The target is the regulatory protein RecX from Micrococcales.

Target sequence: MDERGVSQPAPTDLEVEDAAREYLLRSLTASARSRQQLAAGLASRDVPEDVAERLLDRFTDVGLIDDAALAQAIVRTRSQESGAARRRIATELRRKGIAADVAEEALIQVDDEDERRSAFDLARVRARRLVGLERDVALRRLVGFLGRKGYPPTLCLDAARAGLEGALDDSTETDRSD

Starting binder: SILSRVVRLVRRGVRRWREGRVTPEGFEELERLAARFDIPELIERARRQLPDEEEILEAAIEFLEEVERRKRAAQ

Predicted complex (target, then binder):
């Protein structure tokens, strides 16, 4: 009770909306967020669903929320910097709350030839760790490794074979000198 | 950075506004954004630190002038 003998009143609808708006602005200035991520944050703060949906719609209308732009940025970053395969990028987009149709549109920018090159490069580097194993064991491990990166099965097998053959050629040259 | 993130948010909203794609409710959200981040000061800092964003900074100035114009018209 304050000095007026009145308990703190419940927040008005306007006060609830203003607090939710402040949360959205702080979140978006802190990092890129999808609509679904922001909706979850509002729900965890007990913002009524109708208030949350109105604000999310308004923020989407003006482009403060833009799932397509977020998806495009993620795809560009992962395909260029990490060499991640199309399917792994798609999994990340889904985990970040991007709708499937928006994710599919963004994934169009993943070039099949760039994906193939990335798989072959990654297999070549990884195969060096596997040259001490029997060939069938090394091949299965390398294919499994590429599969976990999200490459299609035929690409995994092609890249793994090429990478292991290259590593074995280098290894046999070195082993003979000792 | 936080500055580049705020400029990017402002860029998207102001661009949509220039294209005539913003509802009256959307304009109110952009106006609240401008008040929240002191956009005039933000523009000055961005010119020094983000020179590649000049087109968007000019658009943000135009937006702020429109906000002021509307405030005077409402009196």
């Amino acid at each position: 009770m304050d000095e007026r003998g009145v308990s703190q009143p419940a927040p008005t609808d306007l006060e609830v909306e203003d607090a939710a708006r402040e949360y959205l602005l702080r979140s978006l200035t802190a990092s890129a967020r999808s609509r679904q991520q922001l909706a979850a944050g509002l729900a965890s703060r007990d913002v009524p669903e109708d208030v949350a949906e109105r604000l999310l719609d308004r923020f989407t209308d003006v482009g403060l929320i833009d799932d397509a732009a977020l998806a495009q940025a993620i795809v560009r970053t992962r395909s260029q910097e990490s060499g991640a395969a199309r399917r792994r990028i798609a999994t990340e987009l889904r985990r970040k709350g991007i709708a499937a149709d928006v994710a599919e549109e963004a994934l169009i920018q993943v070039d099949d030839e760039d994906e193939r090159r990335s798989a072959f490069d990654l297999a070549r580097v990884r195969a060096r760790r596997l040259v001490g194993l029997e060939r069938d064991v090394a091949l299965r491990r390398l294919v499994g490794f590429l599969g976990r990166k999200g490459y299609p099965p035929t690409l995994c097998l092609d890249a793994a074979r090429a990478g292991l053959e290259g590593a074995l050629d280098d290894s046999t040259e070195t082993d003979r000198s000792d | 950075s936080i500055l580049s993130r705020v400029v990017r948010l402002v860029r998207r909203g102001v661009r949509r506004w220039r294209e005539g794609r913003v509802t009256p409710e959307g304009f109110e959200e952009l106006e609240r954004l401008a008040a929240r981040f002191d956009i005039p000061e933000l523009i000055e800092r961005a010119r020094r630190q983000l020179p590649d964003e000049e087109e968007i900074l000019e658009a943000a100035i135009e937006f702020l002038e429109e906000v002021e114009r509307r405030k005077r018209a409402a009196q």

All structures and binding outcomes here are computer predictions, not measurements.

## Round 1: positions 12, 16, 25 and 36

The starting binder receives R12→L, R16→I, E25→L and R36→K. On helix 1, R12 hydrogen-bonds to the backbone of target G63, while R16 bonds to that of target D61 and forms a salt bridge with target D66. On helix 2, E25 grazes target R58 and R36 pairs with target E22.

Predicted binding shows a large loss relative to the starting design, which remains the parent. The variant cannot be placed reliably on the target. Leucine and isoleucine side chains offer neither charge nor hydrogen bonds, so losing the helix 1 arginines is a plausible cause.

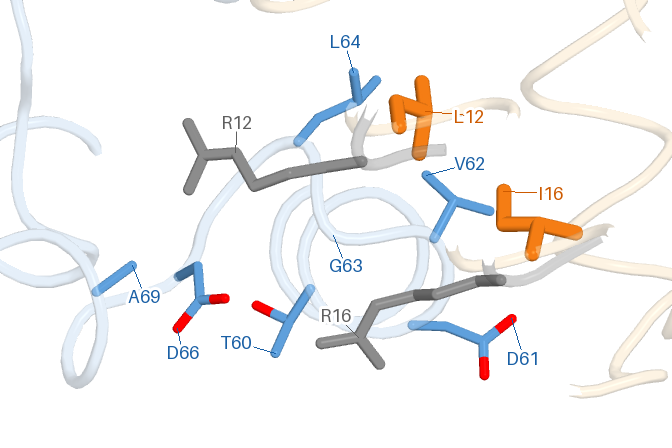
R16→I and R12→L overlaid on the parent's pose near target D61, G63 and D66, with old side chains gray, new ones orange and target residues blue. The close-ups each come from a single predicted structure, whose polar contacts are dashed; the text goes by what most predictions agree on, which may be fewer bonds.

## Round 2: positions 2, 10, 31 and 41

The substitutions are I2→T and V10→I in helix 1, E31→Q in helix 2 and E41→A in helix 3. None of the original residues has a lasting contact with the target.

Introduced together, they give a predicted affinity that is greatly improved, and all four carry forward in the new parent. Only T2 reaches the target, brushing T29. Elsewhere, binder R12 gains a salt bridge with target D66, and binder L30 and L33 settle against target L64 and L25 respectively, while binder R16 leaves target V62. The benefit seems indirect. Removing two glutamates may suit this acidic target, or the helices may sit better, but no single substitution can be credited.

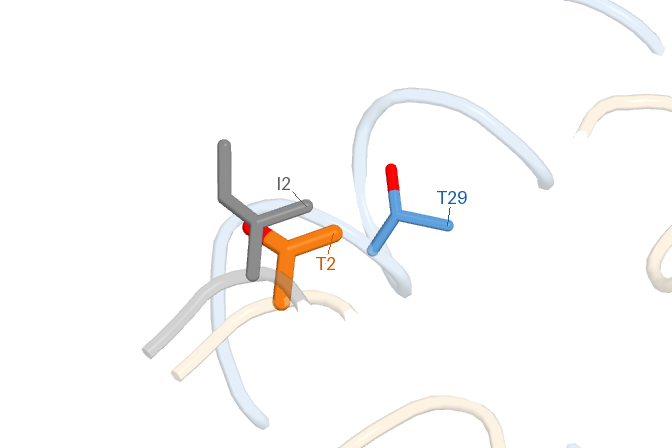
I2→T beside target T29.

## Round 3: positions 21, 26, 32 and 37

This round combines R21→K, G26→H, R32→V and F37→M. The binder's loop residue R21 lightly touches target D61, and G26 in helix 2 skims target R58 and V62. Binder R32 lies against the like-charged target R21, and F37 rests on target T29.

The variant's affinity is predicted to sink far below the parent's, and it is dropped. No dependable binding mode emerges. Histidine may be too large where glycine sits so near the target, though the other changes could also contribute.

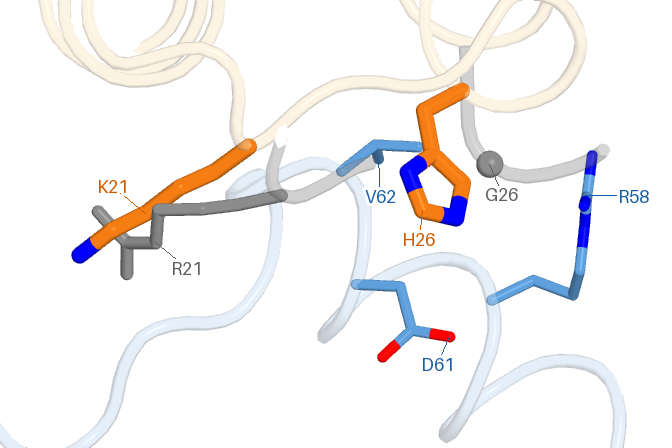
G26→H and R21→K with target R58, D61 and V62.

## Round 4: positions 30 and 33

L30→M and L33→V alter two hydrophobic residues of helix 2. L30 contacts target V62 and L64, and L33 contacts target L25.

The pair is a predicted downgrade to binding, so both leucines stay. V33 still meets target L25, but M30 keeps V62 without L64. Binder L9 gains target L28, and binder G13 forms a backbone hydrogen bond with target V62. Against that, binder R5 loses its hydrogen bond to target T29 and its contact with S31, and binder V22 leaves target V62. Flexible methionine and shorter valine probably fit this greasy patch less well, shifting the binder.

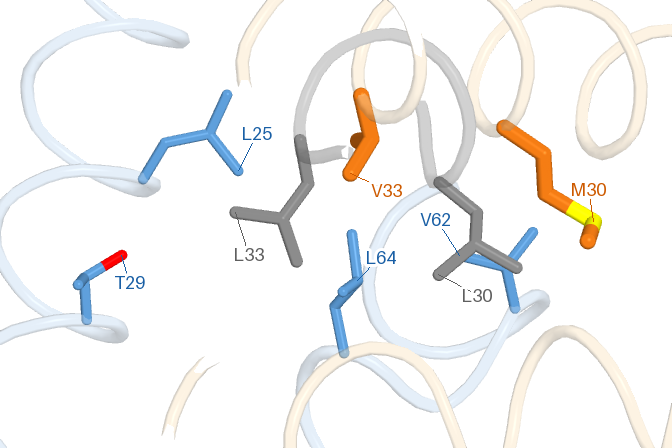
L33→V and L30→M against target L25, T29, V62 and L64.

## Round 5: positions 12, 16, 30 and 32

The substitutions are R12→H, R16→K, L30→M and R32→E. In the parent, R12 and R16 both pair with target D66 and bond to the target backbone, at G63 and T60 respectively. L30 covers target V62 and L64, and R32 adjoins target R21.

The computed call is much worse binding, and the parent stands. H12 only leans on target G63, and K16 bonds to the backbone of target T60 and D61, so neither retains the D66 salt bridge. M30 again misses target L64. E32 still touches target R21 but now lies near target D18, exchanging one like-charge neighbour for another. Binder E28 gains a salt bridge with target R58, while binder R5 loses its hold on target A30 and S31. Releasing D66 likely matters, and lysine's charge does not preserve that pairing here.

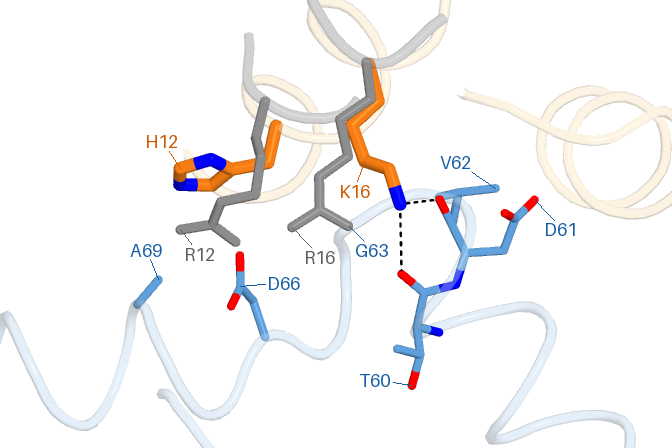
R16→K and R12→H near target T60, D61, G63 and D66.

## Round 6: positions 29 and 40

E29→F is paired with P40→G. E29, on helix 2, forms salt bridges with target R21 and R58 and touches target F59, although target E17 is also close. P40, in helix 3, has no regular target contact.

For this variant, the interface is predicted to bind far worse, and neither change is kept. Its position on the target is uncertain. Phenylalanine cannot balance the target's arginines, which is the likeliest explanation, although glycine could also loosen helix 3.

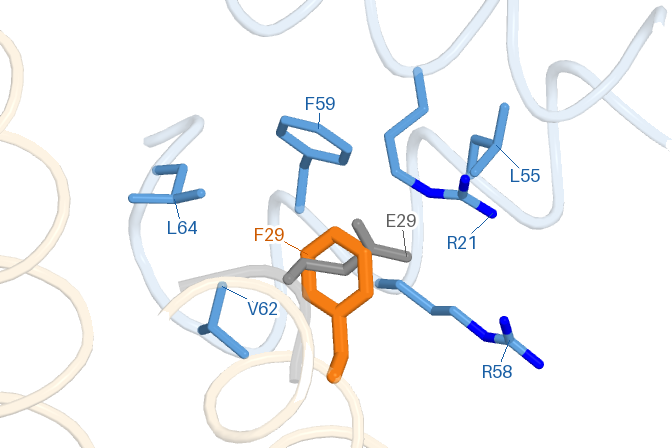
E29→F among target R21, R58 and F59.

## Round 7: positions 2, 13, 23 and 36

This variant carries T2→L, G13→Y, T23→K and R36→M. Binder T2, G13 and T23 make only glancing contact with target T29, V62 and D61 respectively. R36 pairs with target E22 and lies along target L25.

The predicted result is a heavy loss of binding, with no trustworthy pose, and the parent is unchanged. Methionine cannot form the salt bridge to target E22, and tyrosine adds considerable bulk beside target V62. Either could be responsible.

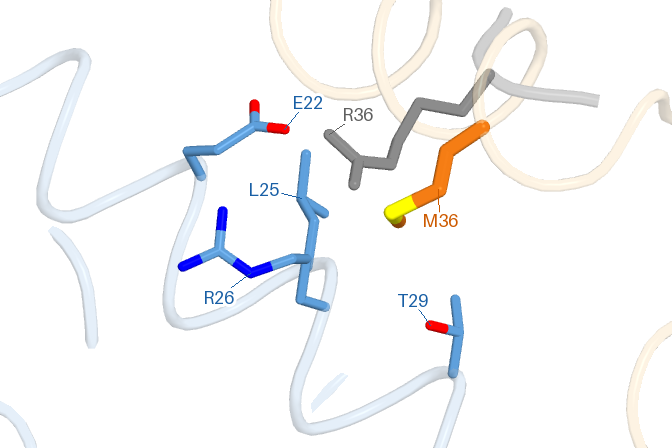
R36→M overlaid on the parent's pose near target E22, L25, R26 and T29.

## Round 8: positions 1, 22, 29 and 32

The substitutions are S1→G, V22→A, E29→F and R32→A. S1 is clear of the target, and loop residue V22 sits against target V62. E29 bridges target R21 and R58, and R32 flanks target R21.

Together they give a modelled affinity that is severely compromised, and the set is discarded. The complex has no well-defined arrangement. E29→F now fares badly with P40 intact, strengthening the suspicion that the glutamate matters, although the alanines also remove contact surface.

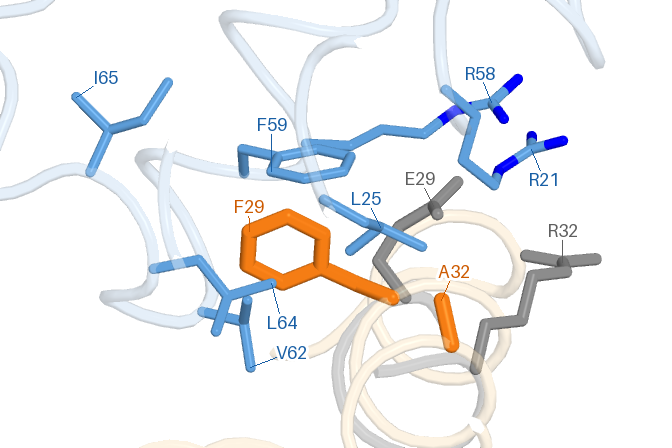
E29→F and R32→A overlaid on the parent's pose near target R21, R58 and F59.

## Round 9: positions 5, 9, 29 and 36

Here the changes are R5→H, L9→M, E29→F and R36→E. On helix 1, R5 hydrogen-bonds to the backbone of target T29 and A30, and L9 contacts target L64. E29 pairs with target R21 and R58, and R36 with target E22.

The variant's expected affinity falls far below the parent's, so it goes no further. It docks in no reliable way. Besides losing the E29 salt bridges, it puts a negative charge where the binder faces target E22, probably turning attraction into repulsion.

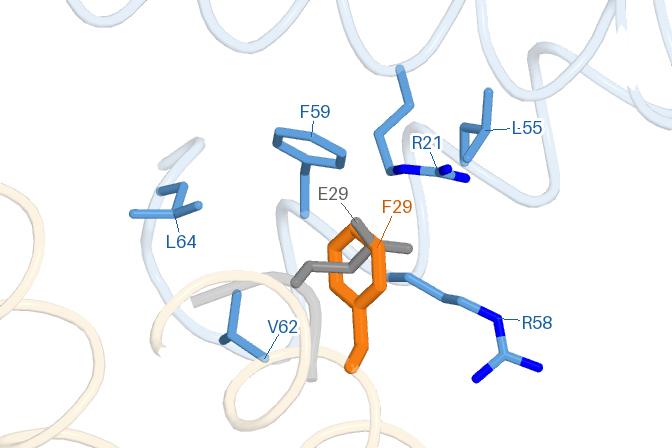
E29→F with target R21, L55, R58 and F59.

## Round 10: positions 5, 12, 25 and 30

This round tests R5→K, R12→F, E25→H and L30→A. R5 bonds to the backbone of target T29 and A30, and R12 holds target G63 and D66. E25 rests against target R58, and L30 against target V62 and L64.

These amount to a major predicted downgrade to binding and are not adopted. The binder's placement is unresolved. Phenylalanine lacks arginine's polar groups and alanine lacks leucine's reach, so both helices may lose their grip around target V62 to D66.

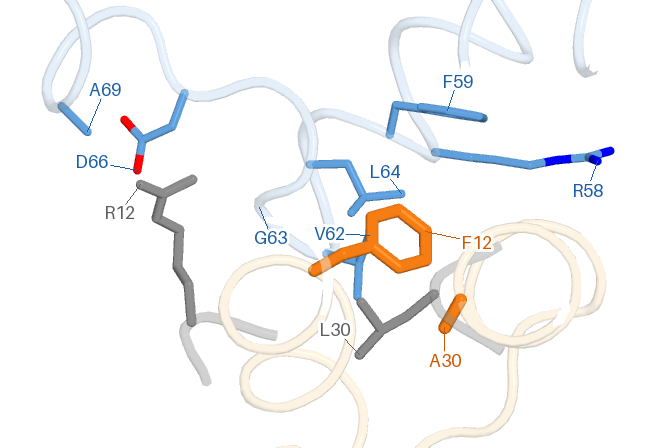
R12→F and L30→A overlaid on the parent's pose near target V62, G63, L64 and D66.

## Round 11: positions 5, 27, 29 and 32

The variant has R5→K, F27→W, E29→I and R32→Q. R5 engages target T29 to S31, and F27 in helix 2 just reaches target V62. E29 pairs with target R21 and R58, with R32 alongside target R21.

The prediction is far weaker binding, and the parent is retained. No convincing complex forms. Glutamine removes a like charge beside target R21, but any benefit is hidden. Isoleucine, like phenylalanine, would leave the target's arginines without their partner at position 29.

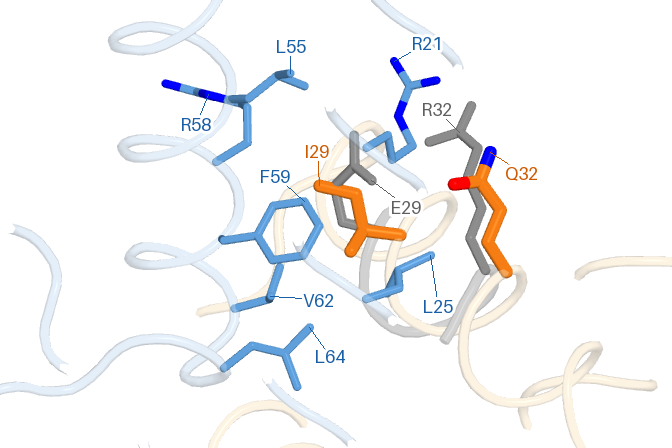
E29→I and R32→Q near target R21, L25, R58 and F59.

## Round 12: positions 12, 16, 26 and 36

The substitutions are R12→F, R16→N, G26→I and R36→Y. R12 and R16 share target D66, G26 lies just within reach of target R58 and V62, and R36 pairs with target E22.

The modelled interface binds much worse, so the variant is set aside. Its pose is too uncertain to read. Removing these arginines strips the positive partners from target D66 and E22, a likely cause, and isoleucine may crowd position 26.

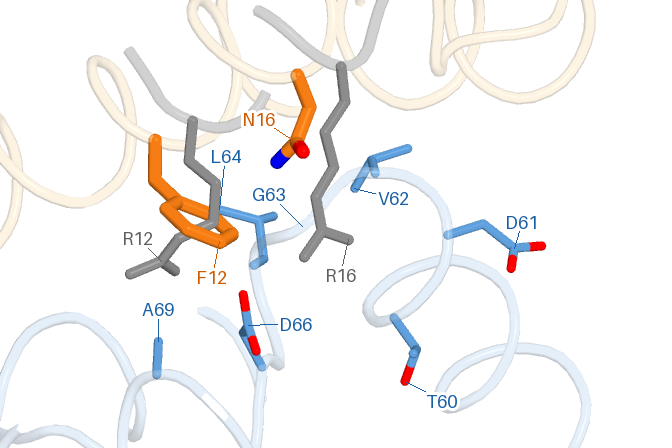
R12→F and R16→N near target T60, G63 and D66.

## Round 13: positions 5 and 29

R5→V accompanies E29→Y. R5 bonds to the backbone of target T29 and A30, while E29 sits between target R21 and R58.

Computed binding shows a steep loss relative to the parent, which stays. No reliable pose is found. Valine cannot make arginine's side-chain hydrogen bonds, and tyrosine's hydroxyl does not supply glutamate's charge. Every replacement of E29 so far accompanies a large predicted loss, though none is tested alone.

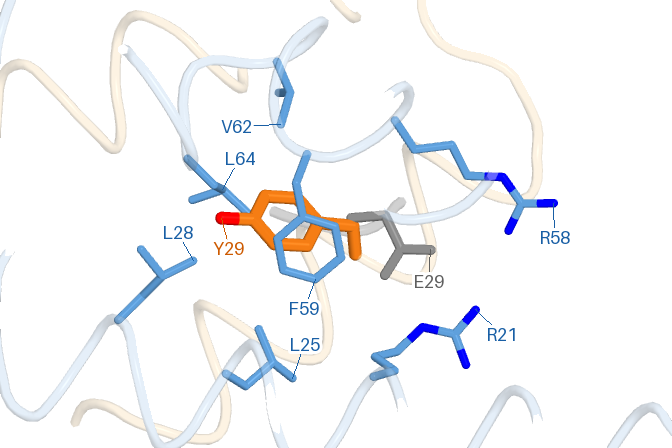
E29→Y overlaid on the parent's pose near target R21, R58 and F59.

## Round 14: positions 21, 26, 30 and 33

This round makes R21→D, G26→H, L30→Y and L33→V. Binder R21 grazes target D61, and G26 grazes target R58 and V62. L30 meets target V62 and L64, and L33 meets target L25.

The set gives a predicted affinity that is sharply reduced, and it is not carried forward. The variant lacks a settled position on the target. The rings at positions 26 and 30 may overfill the space around target V62, and aspartate may repel target D61.

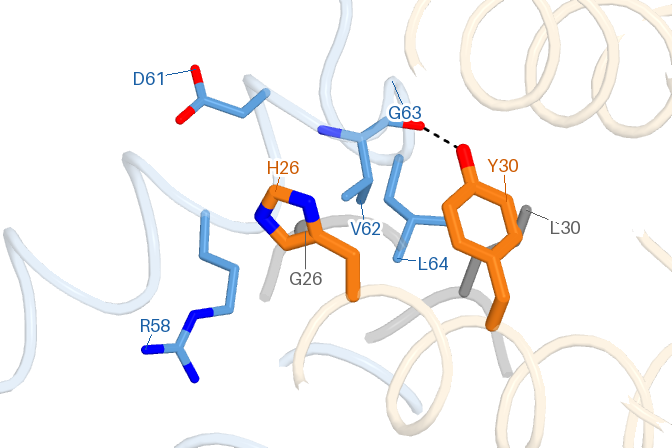
L30→Y and G26→H near target R58, V62 and L64.

## Round 15: positions 26 and 54

G26→A is combined with E54→P. G26 has only marginal contact with target R58 and V62, and E54 in helix 4 has no sustained target contact.

The variant's affinity is predicted to rise above the parent's, and both substitutions are kept. A26 now rests against target R58, binder E25 gives up its contact there, and P54 stays off the interface. Alanine's methyl group may fill a gap too small for histidine or isoleucine while stabilising helix 2. E54→P also removes a negative charge, so the credit cannot be separated.

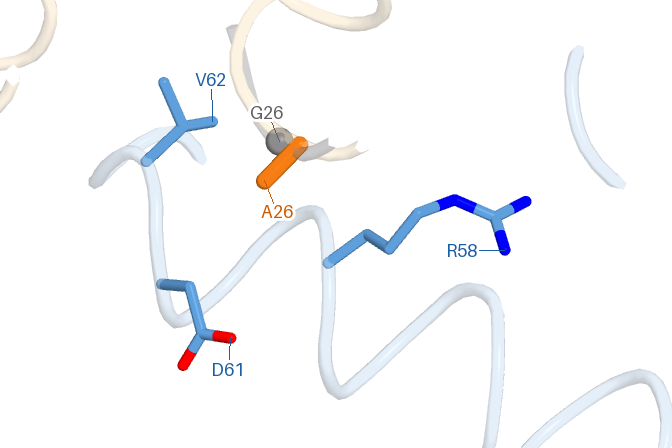
G26→A beside target R58, D61 and V62.

## What the target favors

The round 15 variant is the best design overall, with a confidently modelled interface and predicted binding far better than the start. It carries I2→T, V10→I, G26→A, E31→Q, E41→A and E54→P.

Final binder: STLSRVVRLIRRGVRRWREGRVTPEAFEELQRLAARFDIPALIERARRQLPDEPEILEAAIEFLEEVERRKRAAQ

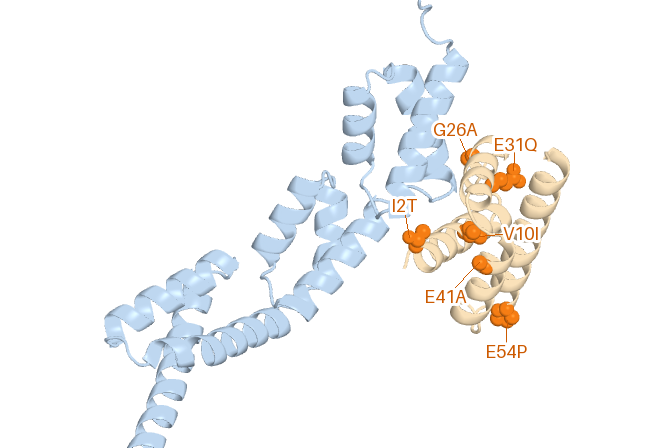
The final complex, with the target pale blue, the binder pale orange and side chains that differ from the start shown as orange spheres.

The predictions favor a hydrophobic centre bordered by matched charges, though every variant changes several residues and single-position preferences remain inferences. Binder R12 and R16 pair with target D66 and bond to the backbone at T60, D61 and G63. Binder E29 supplies the negative charge between target R21 and R58, and binder R36 meets target E22. In the centre, binder L9, V22, L30 and L33 provide aliphatic side chains for target L64, V62 and L25. Binder R5 and F37 cover the edge at target S31 and T29, and position 26 appears to suit a small residue such as alanine.

The predictions disfavor removing those salt bridges, replacing the leucines at binder positions 30 and 33, and adding bulk at positions 13 or 26. Both predicted gains leave the main contact residues intact, make small changes at the margin and remove glutamates away from the interface.